# Designing a minibinder for a Microbulbifer single-stranded DNA-binding protein

How can a small protein fit a surface where charged side chains crowd around aromatic and aliphatic ones? That is the problem this site on a Microbulbifer single-stranded DNA-binding protein poses for a 64-residue minibinder. Nothing was measured: all structures and effects on binding are computed.

Target: MAHRRSRNKVFLMGRVTVDFESIVSRNTAIAFNVATTEIWTDRQSGSTQEKTETHRCIAYGNRAEYLIKYGCKGSLIDLEGKLQHRMRTDQHGKDHITAEIVIRDVQIIDDWKSESGYMNSTC

Starting binder: GVIVSLDSSDMEVLFAAVERLARENGLEEKEKELFDAVFDVIFDNSGSGALFDVEEVFEEVLAQ

Co-folded model of the target and the binder:
């Protein structure tokens, strides 16, 4: 049976939580993590709840070079990409599945709108 | 040809293939631009397990 085409798009805005890891020797590919935090009120207790999730991201080519040149651990970034799952079998025969976001577009968000708060940020 | 997917293990292969094809076509100064263009075609047309012939994609990019 013919099926409708699927859609696979991810949009995240969050903080880089680790140093960029070069996947190849010339900085044409990097891996890193992006943290997103959601905040809500628990209906049962009335208390504020917070959940942070970390997402593995991979950037290639000029996107990787851009991130290396202007970004770092702690950078706030806005990204669009595609979700992929990669299966790996370890030395004991056990399968592992890792979710990765392959970046299509990315922008570093400048958050130095407050003079005192942001003038001390560096990359 | 050189067959790749949108997997991190294939990206070194993809880079090397685009570098070679750019050189063979006298387009070395545009290599990074060509890599991005080829990557974008692969990215935009990737489904689960999709495989691409880099030479065919490179020719498609040049025809644009």
């Amino acid at each position: 049976m013919a099926h409708r085409r699927s859609r696979n798009k991810v949009f995240l805005m969050g903080r880089v939580t680790v140093d960029f890891e070069s996947i190849v020797s010339r900085n044409t590919a990097i891996a890193f993590n992006v943290a997103t935090t959601e905040i809500w009120t628990d209906r049962q207790s009335g208390s504020t709840q917070e959940k942070t999730e970390t997402h593995r991201c991979i950037a290639y080519g000029n996107r990787a070079e851009y991130l290396i040149k202007y970004g770092c651990k702690g950078s706030l970034i806005d990204l669009e990409g595609k979700l992929q799952h990669r299966m790996r079998t370890d030395q004991h025969g056990k399968d592992h599945i890792t979710a990765e976001i392959v970046i299509r577009d990315v922008q570093i968000i400048d958050d130095w709108k407050s003079e005192s708060g942001y003038m001390n940020s560096t990359c | 040809g050189v067959i790749v997917s949108l997997d991190s293990s294939d990206m070194e292969v993809l880079f090397a293939a685009v570098e070679r094809l750019a050189r063979e076509n006298g387009l070395e100064e545009k290599e990074k631009e060509l890599f991005d263009a080829v990557f974008d075609v692969i990215f935009d047309n990737s489904g689960s397990g999709a495989l691409f012939d880099v030479e065919e994609v490179f020719e498609e990019v040049l025809a644009q």

Each variant edits the template, meaning the best binder so far, and is compared with it.

## 1. Position 44

The edit is D to K at position 44, in helix 2, where D forms a salt bridge with target R104. Is this variant a stronger or weaker binder?

Prediction: Weaker. No reliable pose emerges, probably because an attraction to R104 becomes a repulsion.

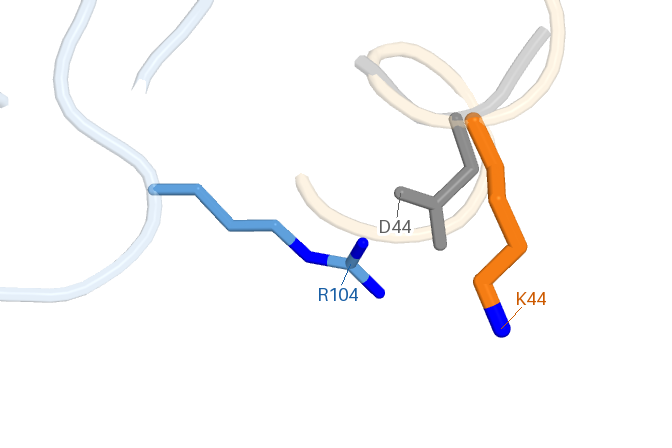
D to K at position 44 beside target R104, with the old side chain gray, the new one orange and target residues blue. Throughout, dashed lines are the polar contacts of just the one model drawn; only those that persist from model to model count as bonds in the text.

## 2. Positions 6, 11 and 43

The edits are L to V at position 6, M to Q at 11 and F to N at 43. Loop residue L6 touches target K82, Q84 and V102; M11, in helix 1, meets target Y60; F43, in helix 2, covers target G81, K82, V102 and R104. Is this the better binder?

Prediction: No, far worse. Its placement is uncertain. Each edit reduces nonpolar surface, but their effects cannot be separated.

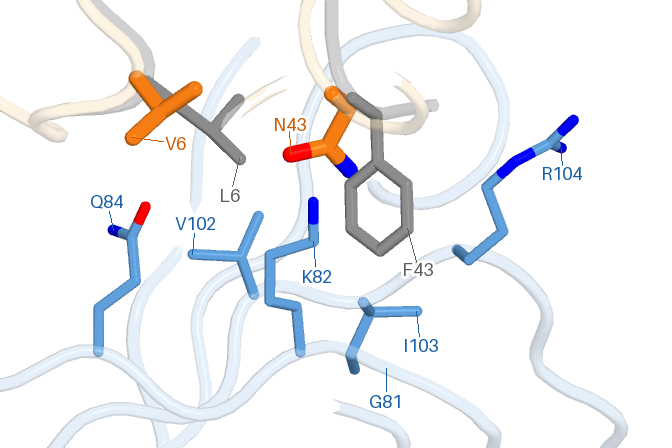
F to N at 43 and L to V at 6, overlaid on the template's pose near target K82, Q84 and V102.

## 3. Positions 12, 36 and 43

The edits are E to Q at position 12, D to Y at 36 and F to L at 43. E12 rests against target V24, D36 hydrogen-bonds to target N62, and F43 covers the target's V102 patch. What happens to binding?

Prediction: It is greatly impaired. No convincing complex forms. Losing the ring or crowding N62 could each contribute.

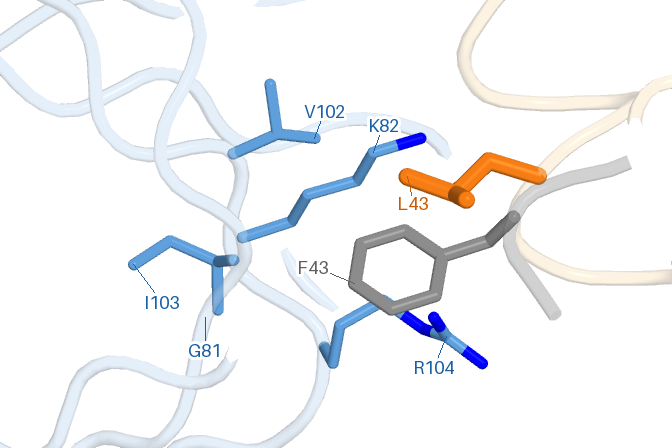
F to L at 43 near target G81, K82, V102 and R104.

## 4. Position 6

The edit is L to F at position 6, where L contacts target K82, Q84 and V102 and hydrogen-bonds to Q84 through its backbone. How does the variant fare?

Prediction: Worse. F6 keeps only V102, which binder F39 loses. Helix 1 gains contacts with target S25 and R26, but the ring seems to fit poorly in this setting.

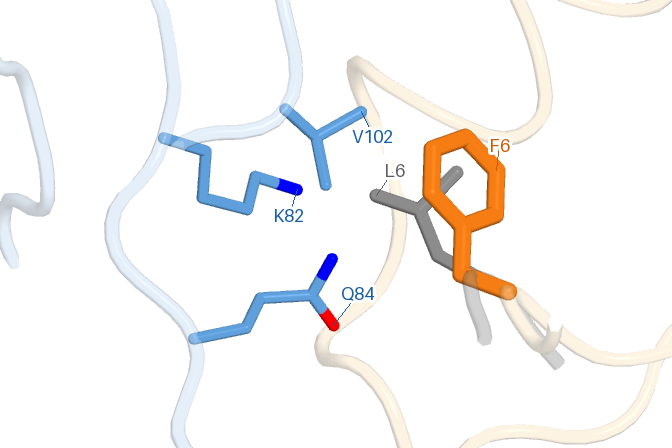
L to F at 6 near target K82, Q84 and V102.

## 5. Position 32

The edit is K to E at position 32, in helix 2, where K lies against target E65 and forms a salt bridge with it. Stronger or weaker?

Prediction: Much weaker. The model cannot settle on a pose, plausibly because the negative charges repel.

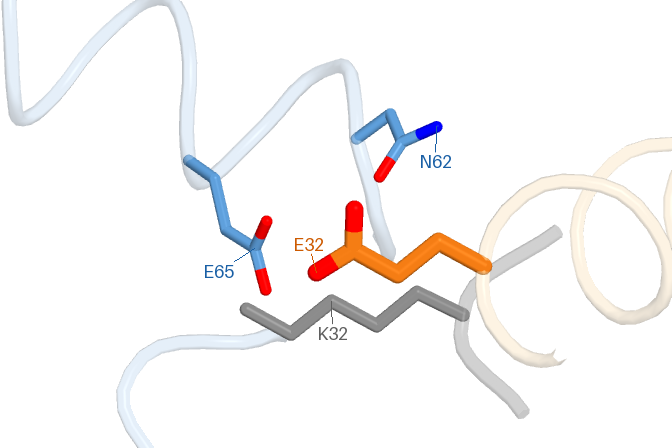
K to E at 32 near target N62 and E65.

## 6. Position 15

The edit is F to M at position 15, in helix 1, where F grazes target T28. Does this variant bind better?

Prediction: No, worse. M15 lies against target V24, R26 and T28, and binder E31 gains a salt bridge with R26. The added contacts leave the decline unexplained.

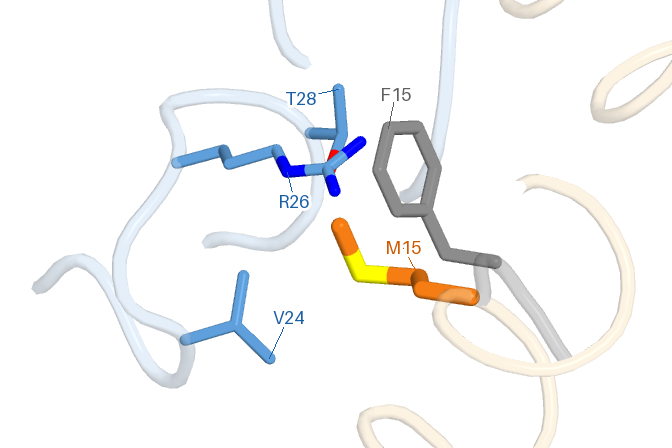
F to M at 15 near target V24, R26 and T28.

## 7. Position 47

The edit is G to D at position 47, a loop site without lasting target contact. What is the effect on binding?

Prediction: It improves, and this variant becomes the template. D47 makes no lasting contact either. Long-range attraction to the basic site or a stiffer loop might be responsible.

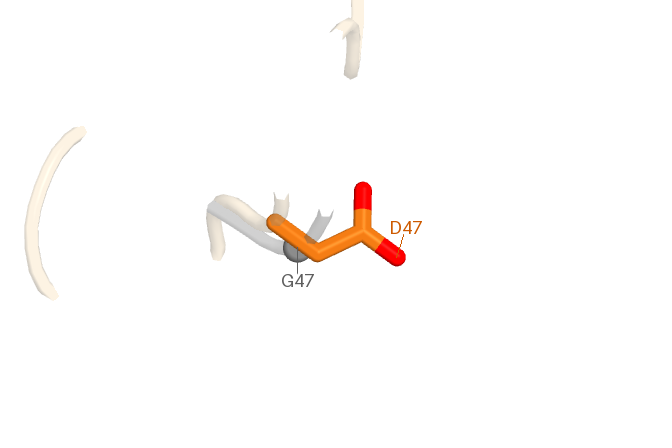
G to D at 47, with no target residue close enough to show.

## 8. Positions 7 and 12

The edits are D to S at position 7 and E to D at 12. D7 forms a salt bridge with target R86, while E12 now only brushes target V24 and S25. How does the variant compare?

Prediction: It fares better, and both edits join the template. S7 skims target Y60 and Q84, D12 skims V24 and R26, and binder L6 gains packing against Q84. That may offset the lost bridge, though neither edit is tested alone.

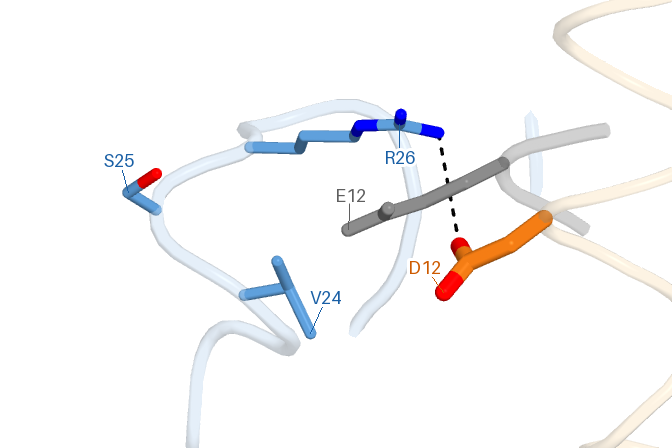
E to D at 12 near target V24, S25 and R26.

## 9. Position 32

The edit is K to R at position 32, where K both packs against and pairs with target E65. Is binding stronger or weaker?

Prediction: Weaker. R32 keeps the salt bridge but loses the packing, suggesting that shape matters alongside charge.

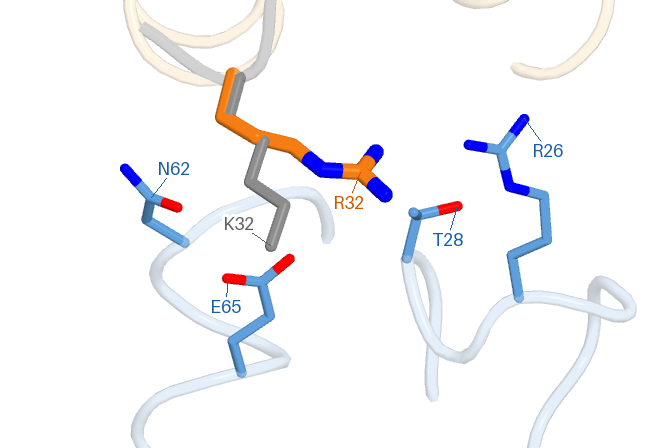
K to R at 32 near target N62 and E65.

## 10. Positions 5, 6 and 36

The edits are S to R at position 5, L to F at 6 and D to N at 36. S5 has no regular partner, L6 contacts target Q84, and D36 hydrogen-bonds to the side chain and backbone of target N62. Is this a better binder?

Prediction: No, far worse. R5 finds no partner, and F6 adds target K82 and V102. N36 loses the bond to N62's side chain, and binder F35 leaves target Y60. The added positive charge may also suit this basic site poorly.

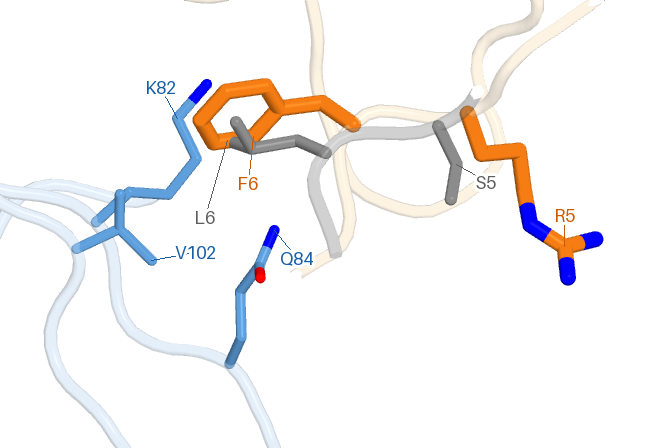
L to F at 6 and S to R at 5, with target K82, Q84 and V102.

## 11. Positions 8, 32 and 43

The edits are S to V at position 8, K to Q at 32 and F to D at 43. S8 grazes target Y60 and R86, K32 pairs with target E65, and F43 covers the target's V102 patch. What becomes of binding?

Prediction: It is severely impaired. No dependable pose remains, perhaps because a salt bridge and a large nonpolar contact disappear together.

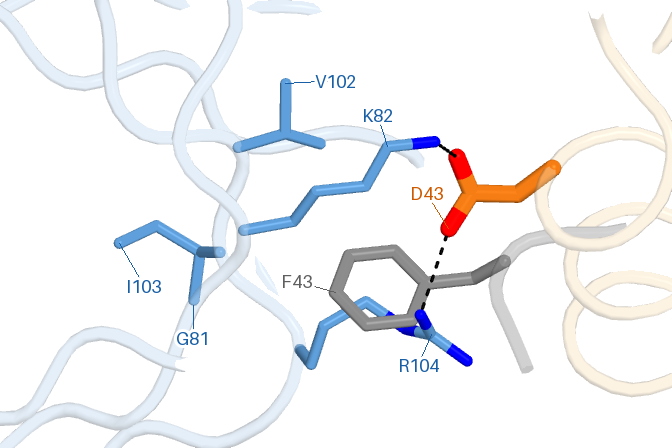
F to D at 43 near target G81, K82, V102 and R104.

## 12. Position 6

The edit is L to F at position 6, where L in the current template contacts target Q84. How does it fare here?

Prediction: Far worse. F6 keeps Q84 and adds target K82 and V102, while binder S46 gains a hydrogen bond to K82. These contacts do not account for the drop.

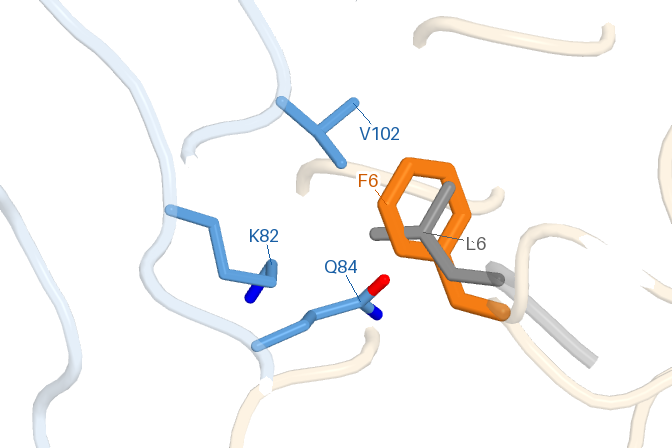
L to F at 6 beside target K82, Q84 and V102.

## 13. Positions 6, 8 and 36

The edits are L to F at position 6, S to P at 8 and D to N at 36. On the target, L6 meets Q84, S8 brushes Y60 and R86, and D36 bonds to N62. Stronger or weaker?

Prediction: Much weaker. F6 again adds target K82 and V102, and P8 rests on Q84 and R86. N36 loses the bond to N62's side chain, and binder K32 and F35 lose packing against target E65 and Y60, respectively. Helix 2 may be seated less well.

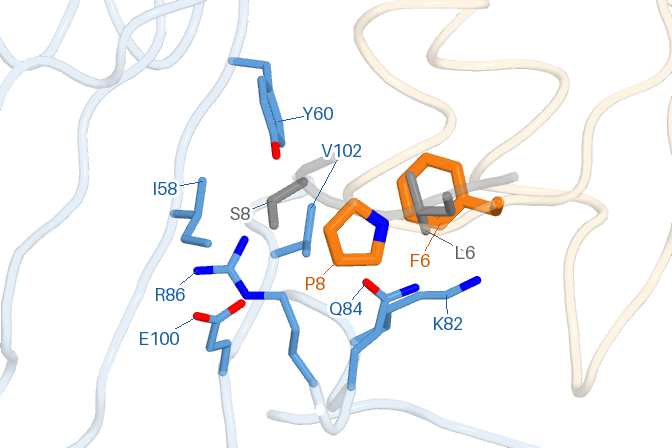
L to F at 6 and S to P at 8 near target Y60, Q84, R86 and V102.

## 14. Positions 6, 8 and 10

The edits are L to F at position 6, S to P at 8 and D to E at 10. L6 meets target Q84, S8 brushes target Y60 and R86, and D10 has no stable partner. Is this variant the better binder?

Prediction: Yes, better, and all three edits enter the template. F6 lies against target K82 and V102, with backbone hydrogen bonds to Y60 and Q84. P8 nestles against target I23, I58 and R86, D12 engages S25 and R26, and E10 stays free. These gains apparently outweigh losing K32's packing on target E65, D36's bond to the side chain of target N62 and F43's backbone bond to target K82.

Proline may set the start of helix 1 in a way that accommodates F6. Yet variant 13 has the same pair, so keeping D36, adding E10 or both seem to matter too.

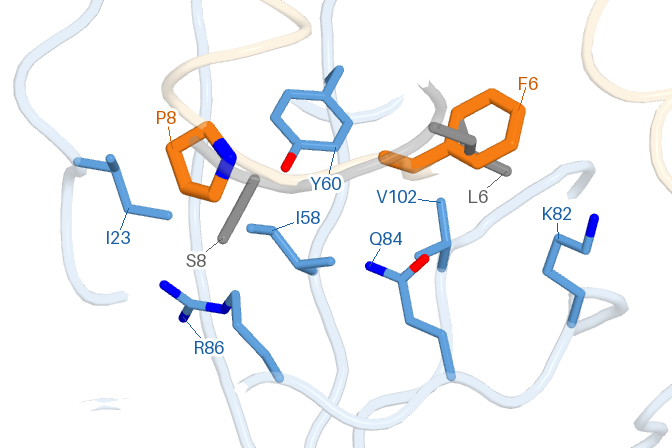
L to F at 6 and S to P at 8 near target I23, I58, Y60, R86 and V102.

## 15. Positions 42 and 46

The edits are I to V at position 42 and S to M at 46. I42 has no persistent target contact, while S46 hydrogen-bonds to target K82. How is binding affected?

Prediction: It is impaired. V42 stays clear and M46 merely grazes K82. Binder F43 regains its backbone bond to K82, but P8 leaves target R86. Losing the hydroxyl is one plausible cause.

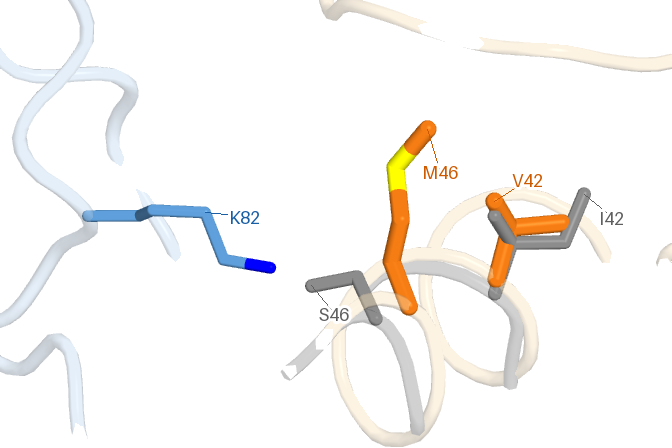
S to M at 46 and I to V at 42, with target K82.

## 16. Positions 19, 32 and 43

The edits are E to F at position 19, K to R at 32 and F to V at 43. E19 pairs with target R26, K32 pairs with target E65, and F43 covers the target's V102 patch. How does this variant do?

Prediction: Far worse. It has no trustworthy pose. The lost acid, smaller nonpolar side chain and previously unfavorable R32 may all contribute.

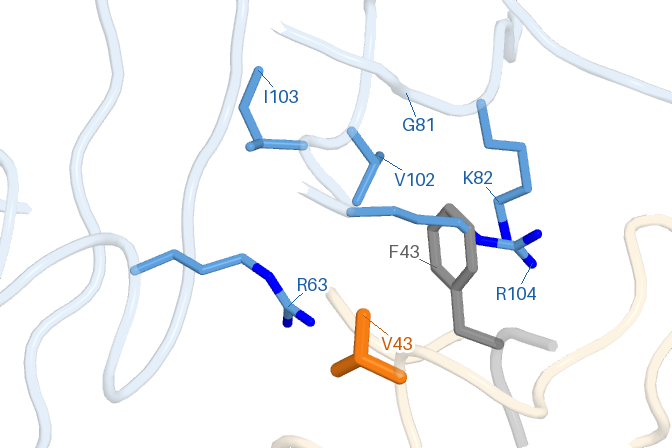
F to V at 43 near target G81, K82, V102 and R104.

## 17. Position 62

The edit is L to K at position 62, in helix 3, where L makes no sustained target contact. Stronger or weaker?

Prediction: Weaker. K62 also stays clear. Binder F35 gains target N27, but F35 and F39 leave target Y60, and P8 leaves R86. The edit may disturb the binder's own packing.

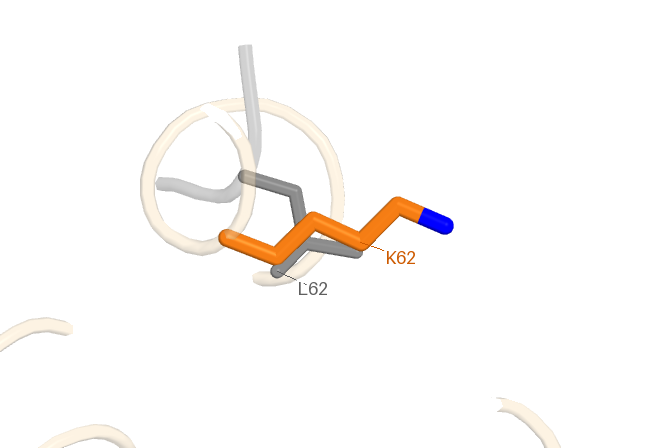
L to K at 62, with no target residue close enough to show.

## What this target wants

Variant 14 is the best overall, with a confidently modelled interface and predicted binding far better than the starting design's. It carries F6, S7, P8, E10, D12 and D47.

Final binder: GVIVSFSPSEMDVLFAAVERLARENGLEEKEKELFDAVFDVIFDNSDSGALFDVEEVFEEVLAQ

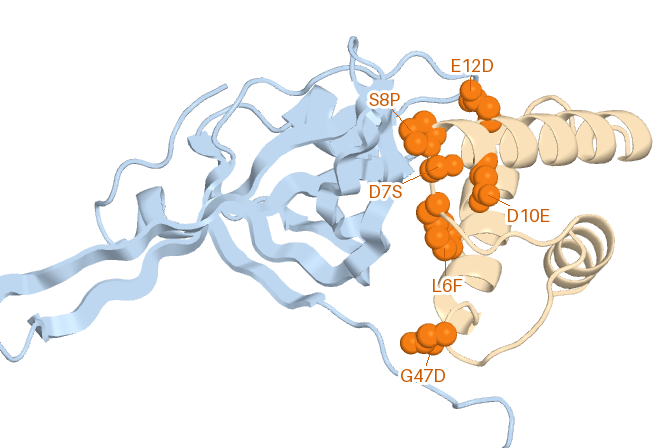
The final complex, with the target pale blue, the binder pale orange and side chains changed from the start as orange spheres.

The predictions favor a nonpolar center: binder M11, F35 and F39 against target Y60, and F43 across target G81, K82, V102 and R104. Every variant replacing F43 does far worse, although each has other edits too.

Around that center, they favor matching polar groups. Binder D40 and D44 pair with target R104, D40 also with R63, E19 with R26, and K32 with E65. Binder D36 and S46 hydrogen-bond to target N62 and K82, respectively, while D12 and F15 lie along target R26. An acid at binder position 47 helps without direct contact.

The predictions argue against reversing the charge at binder position 32 or 44, and against R32, M15 or K62. F6 is favored only alongside P8 and E10, with D36 retained, so extra contacts alone are no reason to keep an edit.